# Side-chain replacements in a minibinder for a Halothiobacillus DNA primase

An isoleucine on a target helix, ringed by binder side chains, marks the centre of the starting site on DNA primase from an unclassified Halothiobacillus. All structures and binding outcomes here are computed predictions, and none comes from an assay.

Target sequence: MNNFDFLGIDGFLSRLDGVKRTGPGKWIAKCPTRNERTASLSIKQTDDGRILLHDFGGSDAGEVITALGLSWIHLIPPHLRNNRSYSPAERQGHDAKAALNAIYSAAIIVRICGNKLIEGQGLDQPDHHALRRAVHDISTALDGVRGVLHG

Starting minibinder, 82 residues: QYYTMGIQILFQLVENGLISEADEDAEVEPEALKSYTLDELVSLAKFIKSKNVKRSIAEVLAERAGSGISPDELFEEVEALN

Predicted starting complex, target first:
Amino acid sequence: MNNFDFLGIDGFLSRLDGVKRTGPGKWIAKCPTRNERTASLSIKQTDDGRILLHDFGGSDAGEVITALGLSWIHLIPPHLRNNRSYSPAERQGHDAKAALNAIYSAAIIVRICGNKLIEGQGLDQPDHHALRRAVHDISTALDGVRGVLHG
Amino acid sequence: QYYTMGIQILFQLVENGLISEADEDAEVEPEALKSYTLDELVSLAKFIKSKNVKRSIAEVLAERAGSGISPDELFEEVEALN
Repeated sequence: MNNFDFLGIDGFLSRLDGVKRTGPGKWIAKCPTRNERTASLSIKQTDDGRILLHDFGGSDAGEVITALGLSWIHLIPPHLRNNRSYSPAERQGHDAKAALNAIYSAAIIVRICGNKLIEGQGLDQPDHHALRRAVHDISTALDGVRGVLHG
Repeated sequence: QYYTMGIQILFQLVENGLISEADEDAEVEPEALKSYTLDELVSLAKFIKSKNVKRSIAEVLAERAGSGISPDELFEEVEALN
């Protein structure tokens, strides 16, 4: 395979401004689709070497890659280009774990808010908003696992 | 993905010099976290891997949780977040 096709994580990060490491296999950087002073792009390298991007400024990963003058081939490790998709069972396992993690984190918020209400304290606007979002996240997670449990 | 809110908070902490490093050894004073909402704090905990930062998050959550929730339980729950 041609070395110019796959950049690897270090090659990819060298194309970004304001890169800071946030943990093993995790970074933040300024999003190249906008001229901004605040980093808004999350970068994660998976165990199999893929590079995952999330811009919470609203750009999708394709827009980010295009802004850098790259294509998806530069970010896909060669050994994955010939791999088959995850099996349905593997996909269901990933979906179920993601749903459990979402329920777990939302439940912490629900429990804190619930305890405050039980103690008669009420919820201020930020707490009410956090509770509303947590309830929504639980509902979404439950919808996501329904197929796993009944399929 | 779940990065949206947590990563904005990390950017603010890094930009203001309130977190020592953005890695497993990172530290942040609980006082620097007190202005964030519950869902912001949980979102940060899901993103960051540093146990020191997660403990600071749990301390702030426990302060807000009232008397019925143990700080040690919250630390264990927060640490289990990815």

That isoleucine is target I112, and binder L38, L61, A65 and I69 lie against it. Nearby, target Y104, I108 and I109 extend the nonpolar surface, while S105, R111, N115 and E119 offer polar partners. Each step applies one or more binder replacements to the current lead, the best design so far, and is compared with it.

## Step 1. R64D

R64, in binder helix 4, only grazes target I112 and K116. With aspartate in its place, the design ranks far worse. No reliable binding geometry emerges, and such light contacts do not explain the drop, although aspartate's poor fit in helices may contribute.

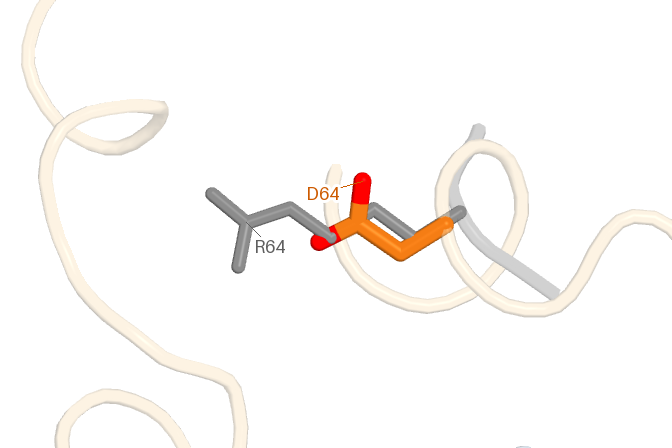
R64D, with the old side chain gray and the new one orange; target residues, blue in other close-ups, are too distant to appear. Only one of the repeated predictions is pictured each time, with dashes for its possible hydrogen bonds; the text counts only contacts that most of the models share.

## Step 2. Y3E+L38V

Binder Y3, in helix 1, has no stable target contact, while L38, in helix 3, rests on target I109 and I112. Predicted affinity decreases, and the binder's placement becomes uncertain. Valine may be too short to reach both isoleucines, but its effect cannot be separated from that of Y3E.

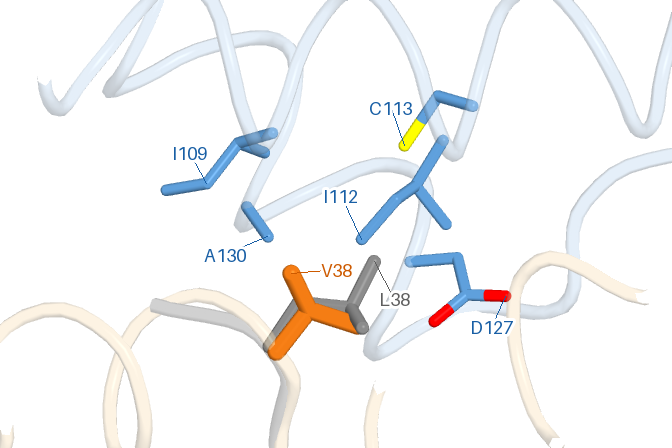
L38V beside target I109, I112 and A130.

## Step 3. F47D+L61K

F47, in binder helix 3, makes no lasting contact with the target, and L61, in helix 4, leans on target I112. The pair is predicted to weaken binding greatly. The model settles on no clear complex. Charges at these two hydrophobic positions could disturb the binder's fold, its cover over I112, or both.

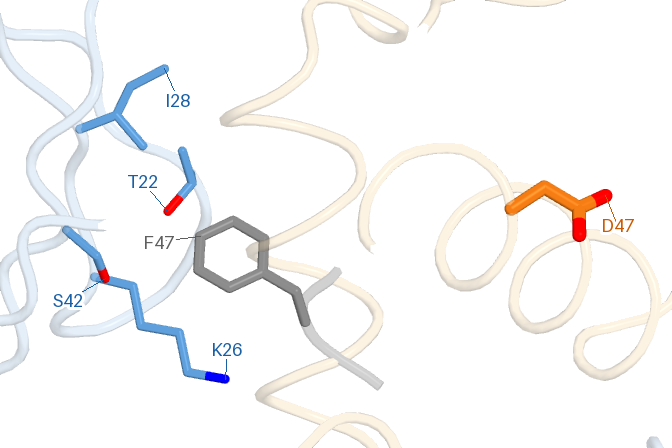
F47D with target T22, K26, I28 and S42.

## Step 4. K49L

Binder K49 sits in a loop and has no regular partner on the target. The leucine variant ranks worse and cannot be placed reliably. The contacts offer no explanation.

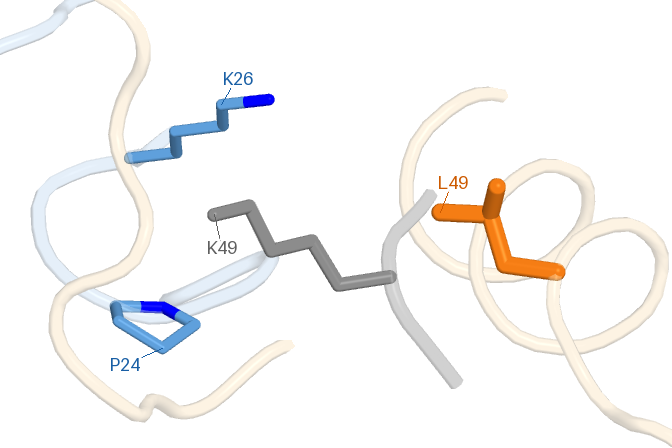
K49L near target P24 and K26.

## Step 5. L38Y+A80F

Binder L38 touches target I109 and I112, and A80, in helix 5, touches target Y104. With both made aromatic, the design is less likely to bind, by the model. Its position on the target is unresolved. Either ring may be too bulky for its site.

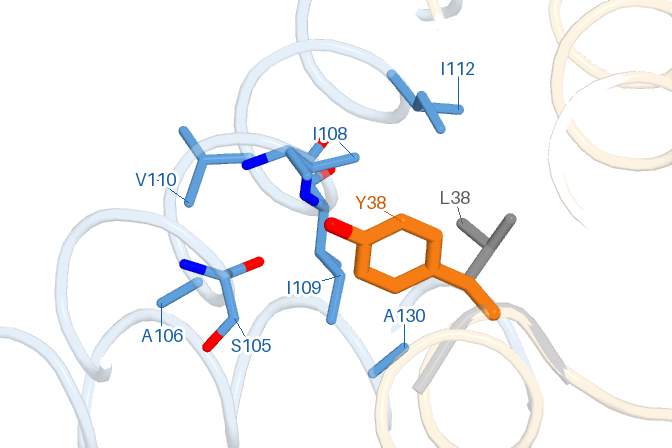
L38Y among target I108, I109, I112 and A130.

## Step 6. V42D

V42, in binder helix 3, sits against target S105 and I109. Aspartate here is expected to hurt severely. No dependable complex results, plausibly because a carboxylate pressed against isoleucine sheds water without gaining a countercharge.

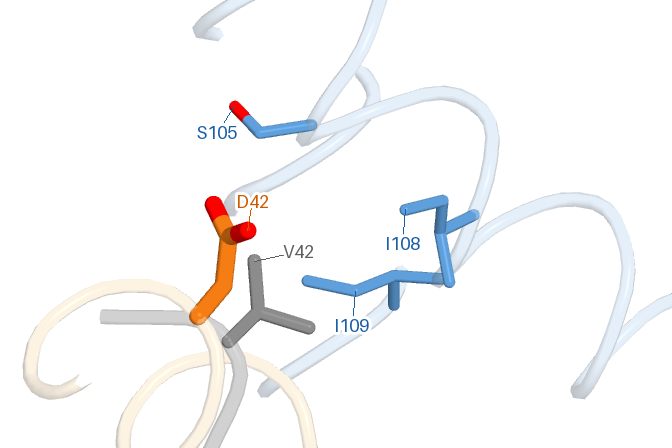
V42D facing target S105, I108 and I109.

## Step 7. Q1S

Q1, at the binder's N terminus, holds no consistent target contact. Predicted affinity decreases with serine, and the binding geometry is unclear. No lost contact accounts for this, and the starting design remains the current lead.

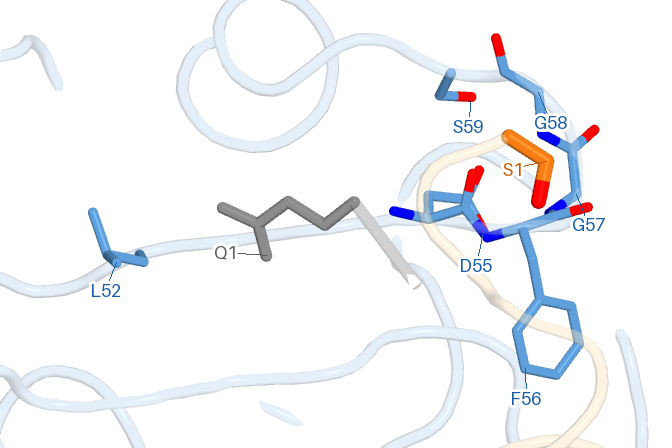
Q1S with target L52, D55, F56 and S59.

## Step 8. K46N

K46, in binder helix 3, lies against target S105 and hydrogen-bonds to it. The replacement ranks better and becomes the current lead. N46 hydrogen-bonds to both N101 and S105 of the target, and the binder shifts position. A short amide that can both donate and accept hydrogen bonds probably suits these neutral partners better than a flexible lysine.

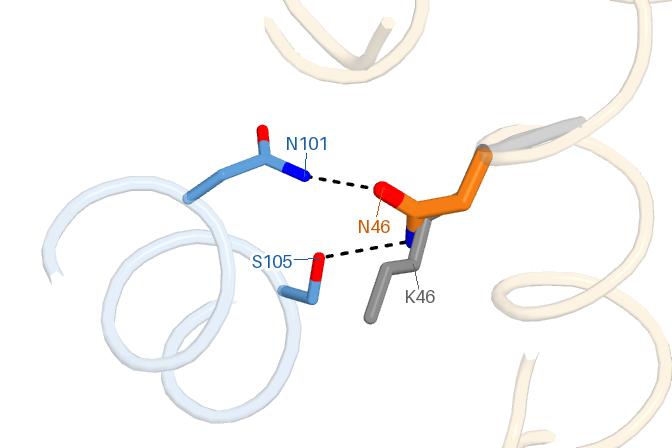
K46N beside target N101 and S105.

## Step 9. F11D+D39T

F11, in binder helix 1, has no stable target contact. D39, in helix 3, touches target A130 and, in the current lead, forms a salt bridge with R133. Together the replacements are predicted to strengthen binding, and both are carried forward.

D11 forms a salt bridge with target R50 and touches L52, while T39 lies against target D60 and R133. The binder shifts again: its Q1 hydrogen-bonds to target D137, its T4 meets W72, and its Q8 bonds to the I51 backbone. Engaging helix 1 probably outweighs the lost salt bridge, though neither replacement can be credited alone.

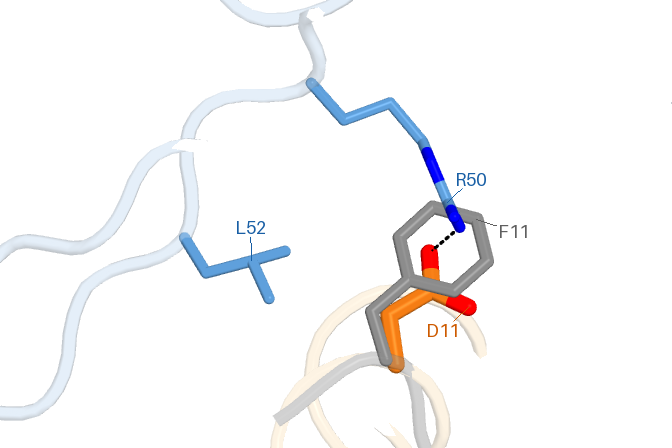
F11D beside target R50 and L52.

## Step 10. T39W

Binder T39 contacts target D60 and R133. Tryptophan in its place ranks worse. W39 reaches target I109, A130 and R133 and hydrogen-bonds to D137, but binder Q8 loses a bond to the target L53 backbone, and binder E15 leaves T46 and L52. The large ring appears to gain local contacts at the expense of helix 1.

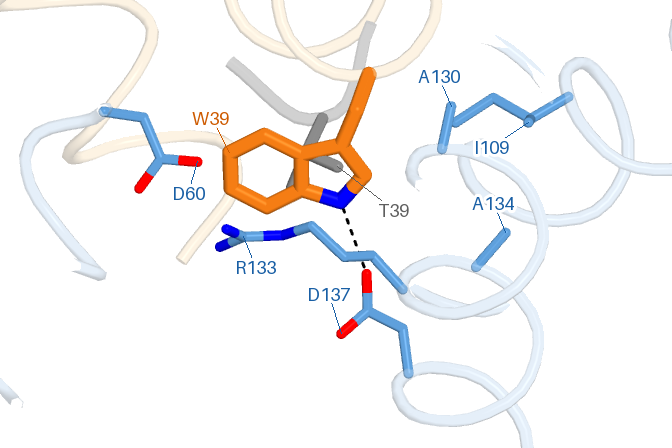
T39W among target D60, I109, A130, R133 and D137.

## Step 11. L38R+E40Q

Binder L38 now nestles among target I109, I112 and A130. E40, also in helix 3, touches target D60 and hydrogen-bonds to the A61 backbone. Predicted affinity decreases sharply, leaving no trustworthy placement. Arginine in a nonpolar hollow is a likely cause, but the loss of glutamate's charge may also matter.

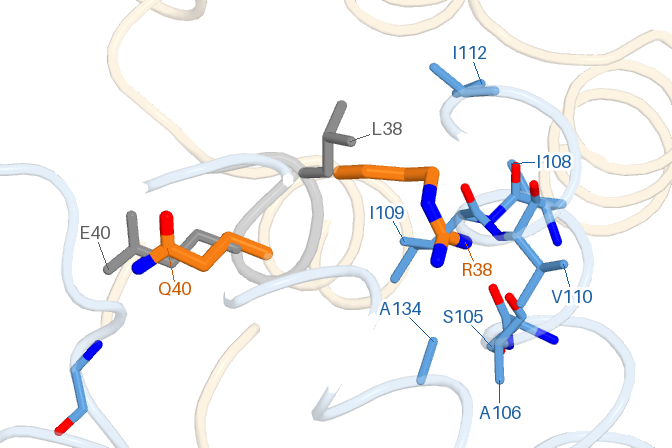
L38R+E40Q with target A61, I109 and I112.

## Step 12. T37L

T37, in the binder loop just before helix 3, rests against target D60. By the model, the leucine variant is far less likely to bind. It adopts no well-defined position. Threonine often caps the start of a helix, a role leucine cannot fill, and a larger nonpolar group may also sit poorly beside D60.

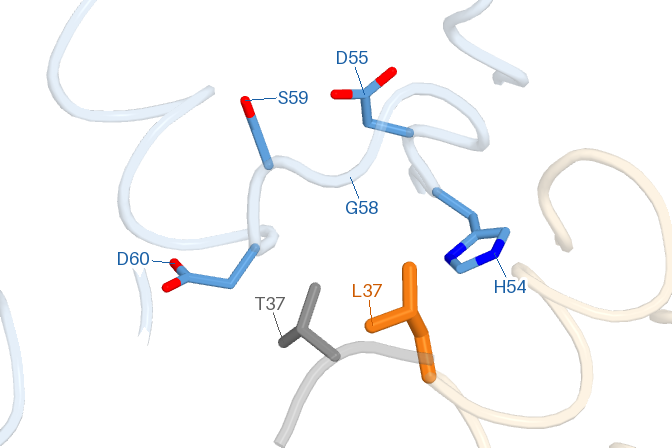
T37L near target H54, S59 and D60.

## Step 13. S35Y+Y36N

In the same binder loop, S35 hydrogen-bonds to target H54 and touches F56, while Y36 lies against H54. This pair ranks far worse, and no convincing complex forms. Tyrosine may crowd the serine's space, or asparagine may fail to replace the ring's contact with histidine.

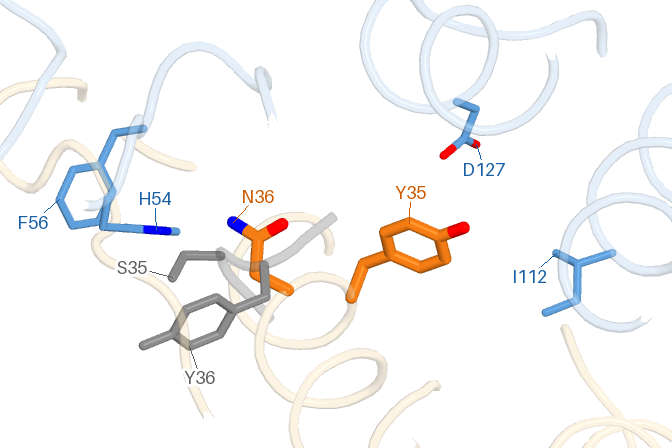
S35Y+Y36N with target H54, F56, I112 and D127.

## Step 14. D11Y+V42T

Binder D11 pairs with target R50 and touches L52, and binder V42 contacts S105 and I109. The combination is expected to hurt. Y11 keeps L52 but lacks the salt bridge, and T42 keeps only I109. Binder L81 gains target I108, while binder Q1, Y2 and Q8 lose contacts with D137, S105 and L53, respectively. The missing charge pair may contribute, although V42T could share the responsibility.

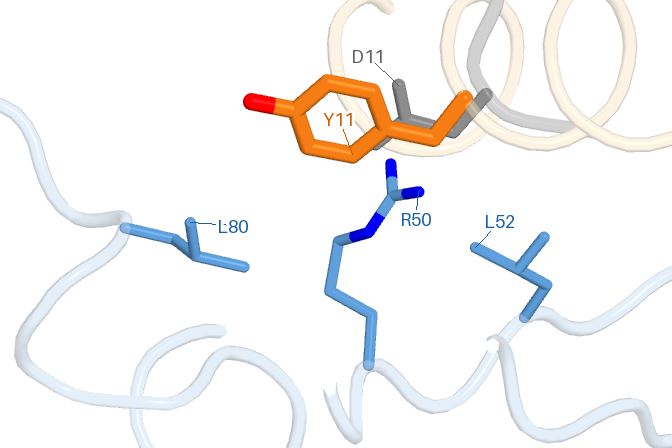
D11Y beside target R50, L52 and L80.

## Step 15. E40G+A65I

Binder E40 meets target D60 and the A61 backbone. A65, in binder helix 4, touches target I112, and its backbone hydrogen-bonds to N115. The two replacements are predicted to weaken binding greatly, and the geometry becomes uncertain. Glycine removes a bonding side chain and may loosen helix 3, while isoleucine may overfill the space beside I112.

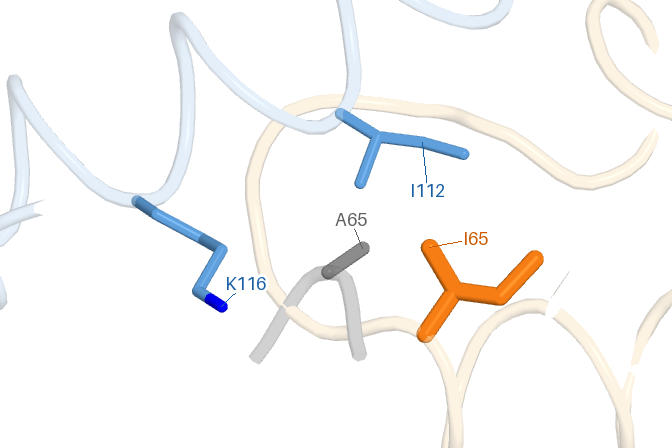
A65I facing target I112 and K116.

## Step 16. Q1S+L10A

Binder Q1 now hydrogen-bonds to target D137, whereas L10, in helix 1, has no lasting target contact. Predicted affinity increases, and this design becomes the current lead. Neither new residue holds the target steadily, but binder Y2 gains contact with A106 and binder V42 with I108.

A subtle repacking may be responsible. Q1S alone ranks worse in step 7, but the binder has since changed in sequence and position, so the gain cannot simply be assigned to L10A.

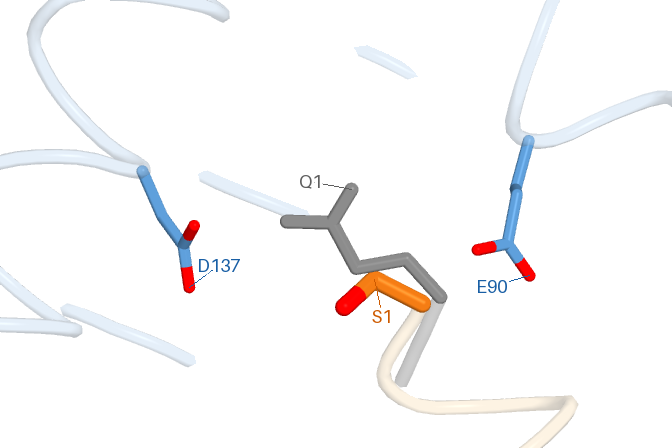
Q1S with target E90 and D137.

## Step 17. E40R

Binder E40 still touches target D60 and hydrogen-bonds to the A61 backbone. Reversing its charge ranks far worse, with no reliable placement. Although D60 might seem to invite a positive partner, glutamate probably accepts a hydrogen bond from the backbone amide, which an arginine side chain cannot do.

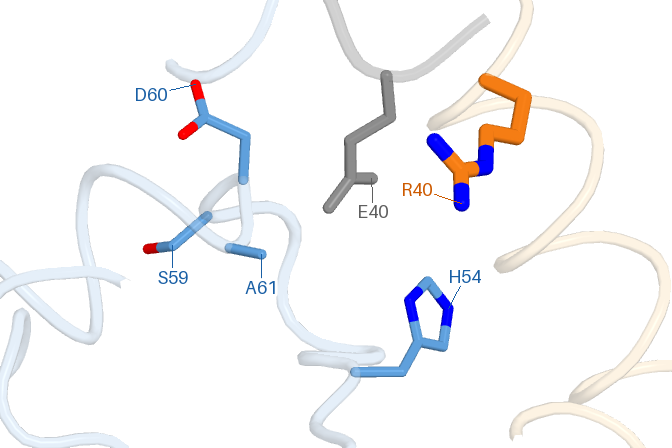
E40R near target H54, S59, D60 and A61.

## Step 18. L61M

Binder L61 leans on target I112 from helix 4. Methionine leaves predicted affinity essentially unchanged and is not carried forward. M61 keeps the I112 contact. Binder L74 and E77 gain target I112 and I108, respectively, while binder L38 and V42 lose A130 and I108. These exchanges seem to cancel, as is plausible for hydrophobic side chains of similar size.

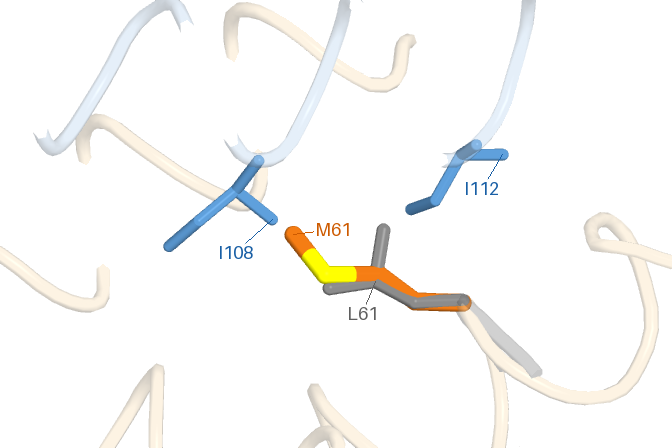
L61M beside target I108 and I112.

## The final design

The best design overall comes from step 16 and carries Q1S+L10A+F11D+D39T+K46N. It ranks far better than the start, and its interface is predicted with confidence.

Final sequence: SYYTMGIQIADQLVENGLISEADEDAEVEPEALKSYTLTELVSLANFIKSKNVKRSIAEVLAERAGSGISPDELFEEVEALN

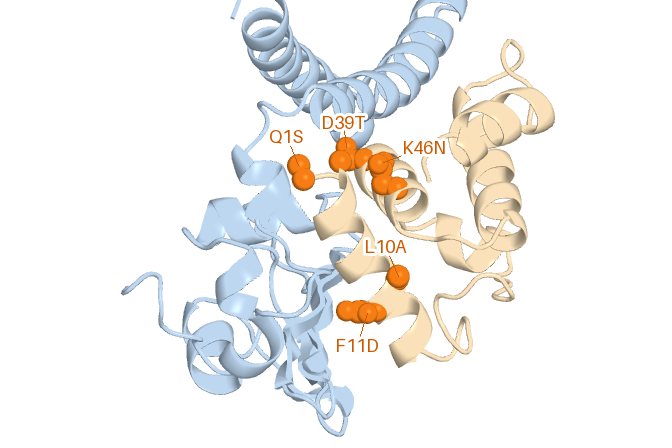
The final complex, with the target pale blue, the binder pale orange and side chains that differ from the start as orange spheres.

## What this target wants from a binder

The predictions favor small to medium nonpolar side chains over target I108, I109 and I112, supplied by binder L38, V42, L61, A65 and I69, with methionine tolerated at position 61. Polar groups border this patch. An amide at binder position 46 suits target N101 and S105. Binder E73 and E77 pair with target R111, and binder S67 and G68 bond to E119, although no step tests those positions.

On the target's strands and adjoining loops, the favored design places an acid at binder position 11 near R50, and a glutamate at position 40 against the A61 backbone. The acid arrives together with threonine at position 39, so their separate contributions are unknown. The design also retains binder S35, Y36 and T37 against target H54, F56 and D60.

The predictions argue against aspartate at binder positions 42 and 64, leucine at 37 and 49, tryptophan at 39 and arginine at 40. Paired replacements also suggest avoiding charge at 38 or 61 and changes of size at 38. Overall, they favor side chains that fit their own site while leaving both parts of the interface engaged.